Engineer: The target is NifZ, a protein involved in nitrogen fixation, and the binder is a nanobody, numbered sequentially rather than by an antibody scheme.

Target sequence: MTEGRFPKYRRGQRVKAAIDLINDGSFPNTEPDGIVLGAGATGEIVRVAIHTEADVPIYTVDFGVQLLIGCFEEEITVL

Starting nanobody: QVKLEESGGGLVQAGGSLRLSCAASERLNSRYLMAWFRQAPGAEREFVAVILRVGDTTYYADSVKGRFTISRDNAKVTVYLQMNNLKREDTAVYFCAVIKFKGGGGLFETDTYWGQGTQVTVSS

Here is the predicted structure of the unmutated complex.
């Protein structure tokens, strides 16, 4: 039996990008592998889930200005 | 498309060790995950281990924790699975996977690319 990793963060929590977030191919106005959002940018977690294939926590983070990004836990940190 | 080349499977006695390797055909950025899955006869494919490119964080299925170690070689875009203290229950076809993660718009879309699989057989 596979048990998912316990998420570190919760919905509503304010966070910041821990690293530069790069274009994974889903940001059409940014160059391939280009920086979509710089480290230190702040946002709010609006969804927490466990990725069913990889069994890892994933987060939807609202960075404002119509920028919602699905993030791995290691890509964000607490303010 | 990402192509995966797997190696290292075979026949081994219980208690023994094997090391699986998987090479990706192209460079992978931080939004890819590399993982191992396995499928025993008559069962569904199950997760074994994954390594995140950010921080090289790893996660394991409970059934293999402490016995299996996933790692990668940054220079060759290669992932490894070191399997120690093998048990008959570990007998399966092992598949390398690359999971391309797309997070734009807050979605958690993935495309998964699979290797052809390598047989691991653990005998008593």
């Amino acid at each position: 039996m596979t048990e998912g990793r316990f998420p570190k963060y919760r919905r509503g929590q304010r966070v910041k990008a821990a690293i530069d977030l790069i274009n994974d191919g889903s940001f059409p106005n940014t160059e391939p592998d280009g920086i979509v959002l710089g480290a230190g940018a702040t946002g709010e977690i609006v969804r927490v889930a466990i990725h069913t294939e990889a069994d890892v926590p994933i987060y939807t983070v609202d960075f404002g200005v119509q920028l919602l990004i699905g993030c791995f836990e290691e890509e964000i940190t607490v303010l | 498309q990402v192509k995966l080349e797997e190696s290292g499977g075979g026949l081994v006695q219980a208690g023994g060790s094997l090391r699986l390797s998987c090479a990706a055909s192209e460079r992978l950025n931080s939004r890819y995950l590399m993982a191992w899955f396995r499928q025993a006869p008559g069962a569904e494919r199950e997760f074994v281990a994954v390594i995140l490119r950010v921080g090289d964080t790893t996660y394991y299925a409970d059934s293999v924790k402490g016995r299996f170690t996933i790692s990668r070689d940054n220079a060759k875009v290669t992932v490894y699975l070191q399997m120690n203290n093998l048990k008959r229950e570990d007998t399966a076809v092992y598949f390398c996977a690359v999971i391309k993660f797309k997070g734009g718009g807050g979605l958690f879309e993935t495309d998964t690319y699979w290797g052809q699989g390598t047989q691991v057989t653990v005998s008593s």

What is the site like?

Analyst: Every structure and binding outcome here is computed, not measured. NifZ offers a largely hydrophobic patch around Val56, Ile58, Gly70 and Phe72, bordered by His51 and the acidic Asp24, Glu53, Glu74 and Glu75. The nanobody's CDR3 lies across it, with glycines 103 to 106 hydrogen-bonding through their backbone. In CDR1, Arg31 forms salt bridges with the target's Asp24 and Glu75.

Engineer: Could the first step, L33M/K102F/F108W, cost the binder some of its grip?

Analyst: No, the predicted grip tightens. Binder residue 33 trades the target's Phe72 for His51, Ala54 and Val56. Phe102 packs against NifZ's Asp24 and Ser26, which lysine only grazed. Trp108 keeps the target's Ile58 and Gly70, leaves Arg47, Tyr59 and Thr60, and reaches Cys71 and Phe72. Better packing is plausible, though no single mutation can take the credit. This becomes the parent sequence.

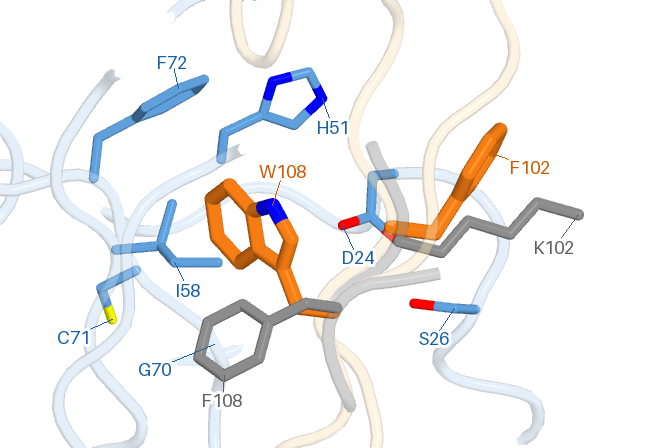
F108W and K102F near the target's Asp24, Ser26, Ile58 and Phe72, with old side chains gray, new ones orange and target residues blue. Each close-up shows one of several predicted models, with close polar atoms joined by dashes; the text follows the consensus of the predictions, so the two can differ.

Engineer: Does the R53M variant bind less well than the parent sequence?

Analyst: No, it is predicted to bind about as well. Neither side chain holds a steady target contact at this CDR2 position, so the charge seems dispensable. The parent sequence stays.

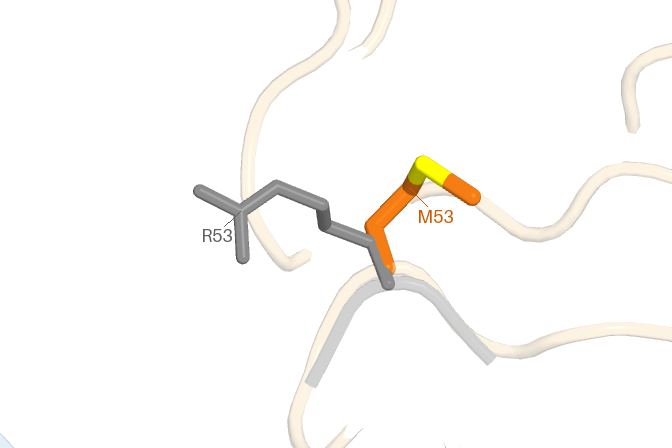
R53M, with no target residue close enough to draw.

Engineer: Any binding benefit from L107R?

Analyst: No predicted benefit, no harm. Leucine and arginine alike only brush NifZ's Gly70, and the new charge finds no partner. Leu107 remains.

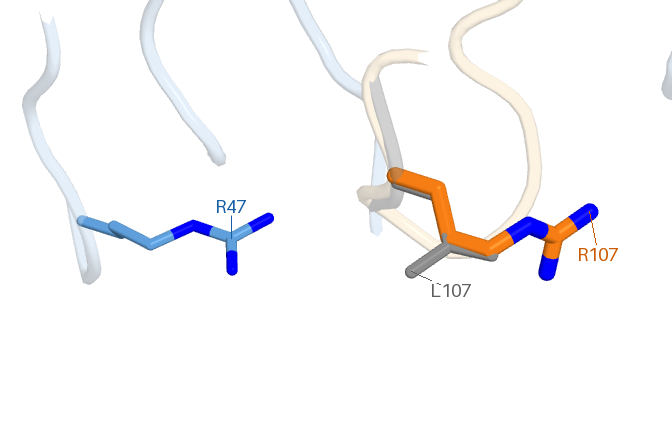
L107R beside the target's Arg47.

Engineer: Before I put G103L on the order sheet, does it hurt binding?

Analyst: Yes, predicted binding suffers. Leucine keeps the backbone hydrogen bonds to the target's Asp24 and Gly70 and adds packing on Ile58 and Gly70. But the bond to NifZ's Ser26 goes, as does the neighboring Phe102's packing there. A side chain probably disturbs the loop's close fit, so Gly103 stays.

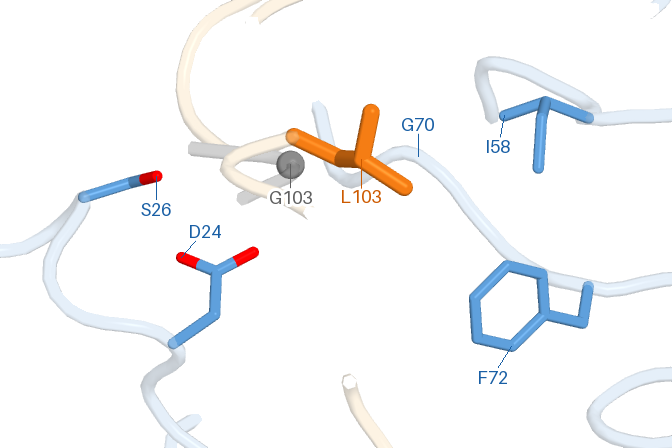
G103L among the target's Asp24, Ser26, Ile58 and Gly70.

Engineer: Is binding enhanced by F102R?

Analyst: No, the prediction has it diminished. Arginine might seem a natural partner for the target's Asp24, but it forms no salt bridge and only skims Asp24 and Ser26, much as the original lysine did. A flat ring apparently covers this spot better than a flexible, charged chain. Phe102 is kept.

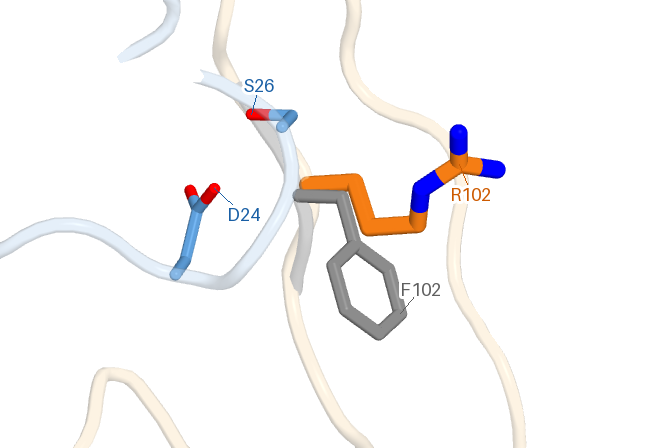
F102R next to the target's Asp24 and Ser26.

Engineer: Could F101V loosen the binder's hold?

Analyst: Yes, the modelled hold weakens. In the parent sequence, Phe101 spans NifZ's His51 and Phe72, while valine reaches only Phe72. It is just as hydrophobic but probably too short to fill the space, so Phe101 stays.

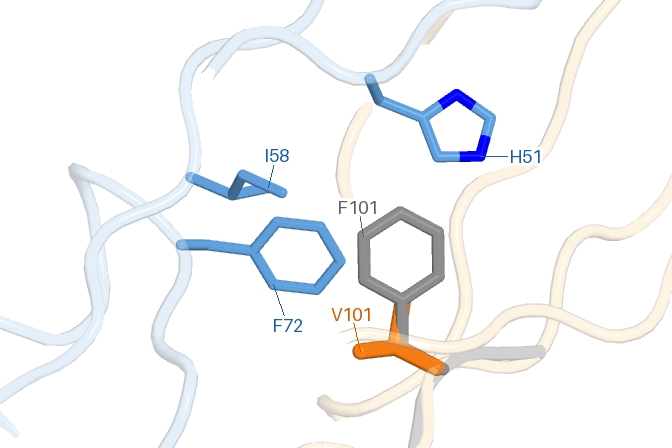
F101V with the target's His51, Ile58 and Phe72.

Engineer: Does R31Y/G105L/G106W bind less well than the parent sequence?

Analyst: Yes, far less well by prediction, and no reliable bound arrangement emerges. Tyrosine cannot reproduce Arg31's salt bridges, and bulky side chains replace two glycines whose backbone bonded to the target's Leu68 and Thr60. Lost charge pairing or crowding could be responsible, but the three mutations cannot be separated. None is kept.

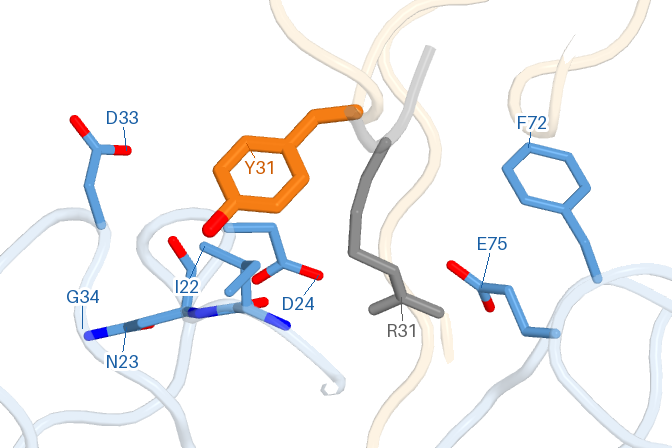
R31Y, with the variant laid onto the earlier design's pose, near the target's Asp24, Phe72 and Glu75.

Engineer: Is there anything to gain from R31K/L52Y/G106A?

Analyst: No, it is a predicted liability. Lys31 keeps the salt bridge to NifZ's Glu75 but loses the one to Asp24, perhaps because it lacks arginine's broad, forked tip. Ala106 gives up the hydrogen bonds to the target's Thr60 and Leu68. Tyr52 retains the target's Val56 and Phe72 and adds Glu74, while the binder's Val54 loses Phe72 and Glu74. The blame cannot be apportioned, and the parent sequence stands.

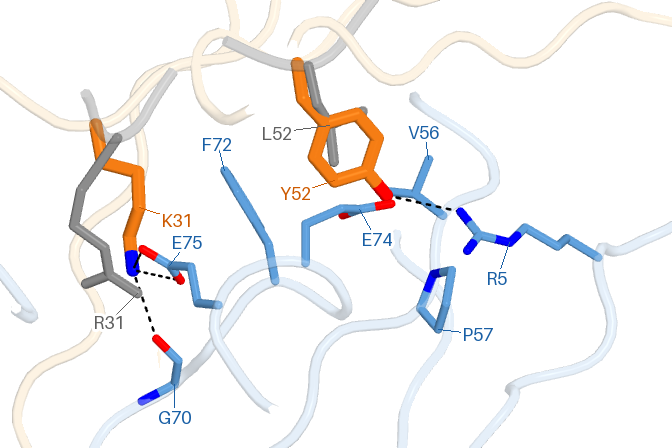
R31K and L52Y near the target's Val56, Phe72, Glu74 and Glu75.

Engineer: Before I order F102Y/G104Y/T110L, does it harm binding?

Analyst: Yes, predicted binding suffers badly. Tyr102 makes only glancing contact with the target's Asp24 and Ser26. Tyr104 packs on NifZ's Ser26 and Phe27 but sacrifices glycine's backbone hydrogen bond to Ser26. Leu110 settles against the target's His51, while the binder's Phe101 loses that contact. The new packing seems not to repay the losses, though no one mutation is singled out. All three are dropped.

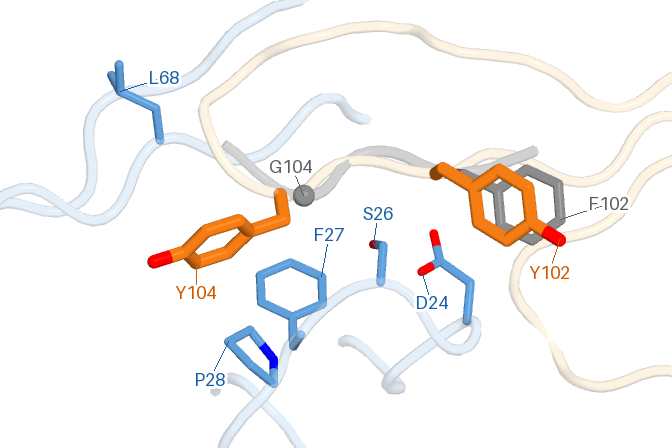
G104Y and F102Y beside the target's Asp24, Ser26 and Phe27.

Engineer: Does L107F enhance binding?

Analyst: No, computed binding is essentially unaltered. Phenylalanine hardly reaches NifZ's Gly70, just like leucine and arginine, so this side chain seems to contribute little. The parent sequence is unchanged.

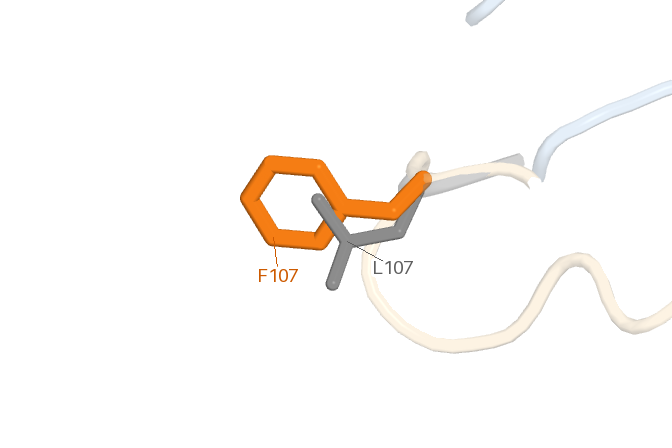
L107F, with no target residue near enough to show.

Engineer: Could G104F cost some grip?

Analyst: Yes, the predicted grip loosens. Like tyrosine, phenylalanine packs on the target's Ser26 and Phe27 and forfeits the backbone hydrogen bond to Ser26. This mutation comes alone, which strengthens the inference that the loop needs glycine's small size or backbone freedom here. Gly104 stays.

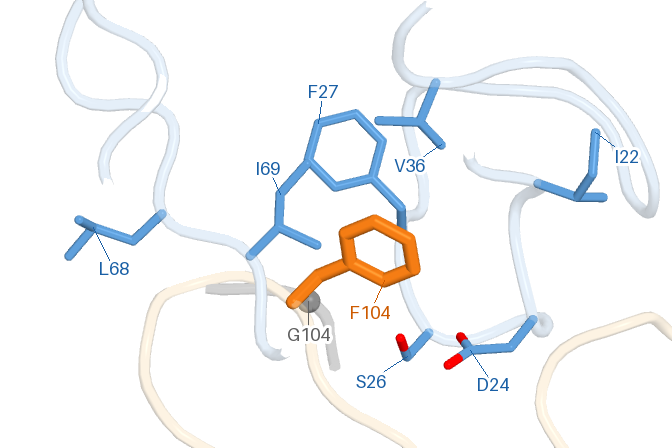
G104F near the target's Asp24, Ser26, Phe27 and Leu68.

Engineer: Does the V54A variant bind less well than the parent sequence?

Analyst: Yes, less well in the prediction. Val54 in CDR2 rests against NifZ's Phe72, Glu74 and Glu75, whereas alanine keeps only Glu74. Valine's branches probably cover the ring and the glutamates' carbon stems, so it is retained.

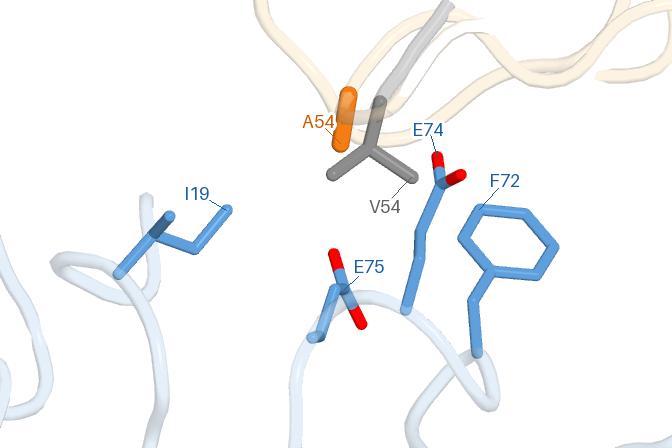
V54A with the target's Ile19, Phe72, Glu74 and Glu75.

Engineer: Any binding benefit from M33P?

Analyst: None. It is a severe predicted liability, and the complex cannot be modelled with confidence. Met33 packs on the target's His51, Ala54 and Val56. Proline lacks that reach, and its rigid ring and missing backbone NH may distort the end of CDR1. Met33 stays.

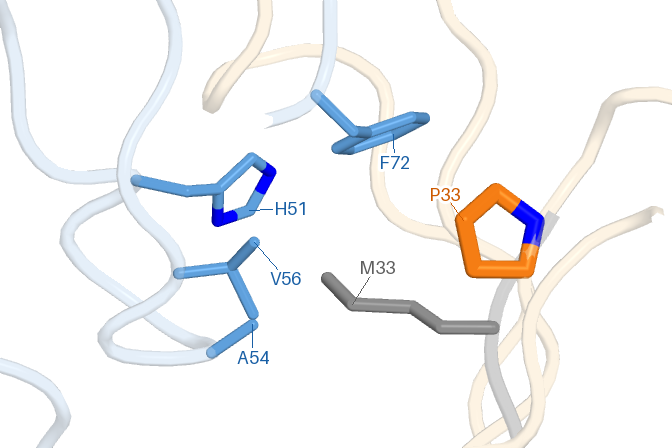
M33P near the target's His51, Ala54, Val56 and Phe72.

Engineer: Before E109T goes on the order sheet, does it hurt binding?

Analyst: No, it is predicted to help greatly, and it becomes the parent sequence. Neither side chain has a steady target contact, so direct contacts do not explain the gain. Elsewhere, the binder's Phe101 trades NifZ's His51 for Ile58 and Gly70, and Met33 trades Ala54 for Phe72. The binder's Gly105 loses its bond to the target's Leu68. Removing a negative charge near an acidic site may help, or CDR3 may settle differently.

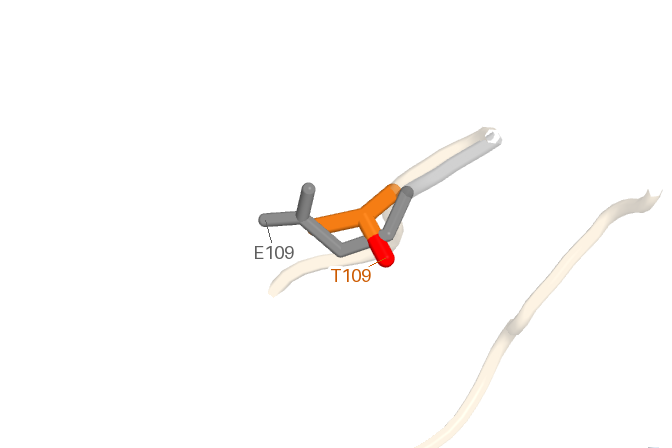
E109T, with no target residue within drawing range.

Engineer: Is binding enhanced by Y32I?

Analyst: No, modelled binding is diminished. Tyr32 only grazes the target's Phe72, and isoleucine has no steady contact. That small difference hardly explains the result, though the ring might support the binder's own loops. Tyr32 remains.

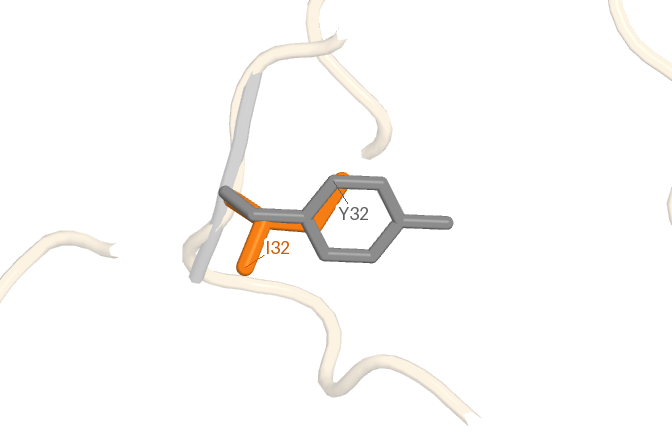
Y32I, with no target residue close enough to appear.

Engineer: Could W108M cost the binder some of its grip?

Analyst: Yes, the predicted grip slackens. Methionine keeps NifZ's Ile58 and Gly70 and adds Cys71 and Phe72, but loses His51. The binder's framework residues Phe37 and Phe47 also lose the target's Glu53 and Ala54, respectively. A broad, rigid ring may seat the nanobody better than a flexible chain. Trp108 stays.

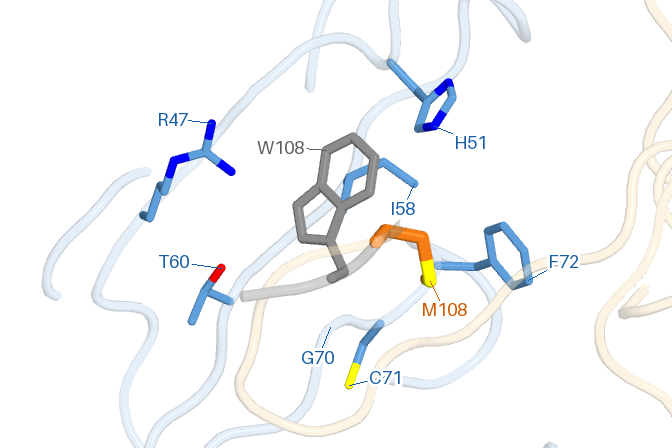
W108M among the target's His51, Ile58, Gly70, Cys71 and Phe72.

Engineer: Which design comes out best overall?

Analyst: The one carrying L33M/K102F/F108W/E109T. It has a confidently modelled interface and is predicted to bind far better than the start.

Final nanobody: QVKLEESGGGLVQAGGSLRLSCAASERLNSRYMMAWFRQAPGAEREFVAVILRVGDTTYYADSVKGRFTISRDNAKVTVYLQMNNLKREDTAVYFCAVIKFFGGGGLWTTDTYWGQGTQVTVSS

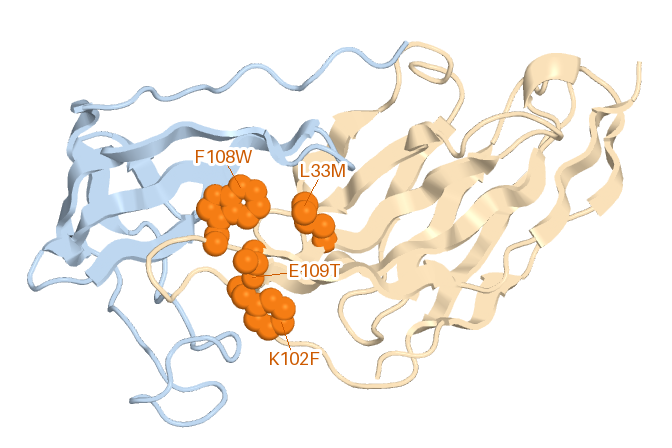
The whole final complex, with the target pale blue, the binder pale orange and side chains that differ from the start as orange spheres.

Engineer: So what does NifZ want from a binder?

Analyst: The predictions favor hydrophobic coverage of the target's His51, Val56, Ile58, Gly70 and Phe72, supplied by aromatic rings at binder positions 101 and 108, methionine at 33 and valine at 54. Along the rim, they favor Phe102 against NifZ's Asp24 and Ser26, with Gly103 and Gly104 leaving the backbone free to hydrogen-bond. Arg31, which bridges the target's Asp24 and Glu75, looks worth keeping along with Gly105 and Gly106, although these change only in combinations.

Away from close contact, the predictions prefer threonine to glutamate at binder position 109 and tyrosine to isoleucine at 32, while 53 and 107 tolerate the changes tried. They disfavor bulk in the glycine stretch, arginine at 102, proline at 33 and smaller side chains over the hydrophobic patch.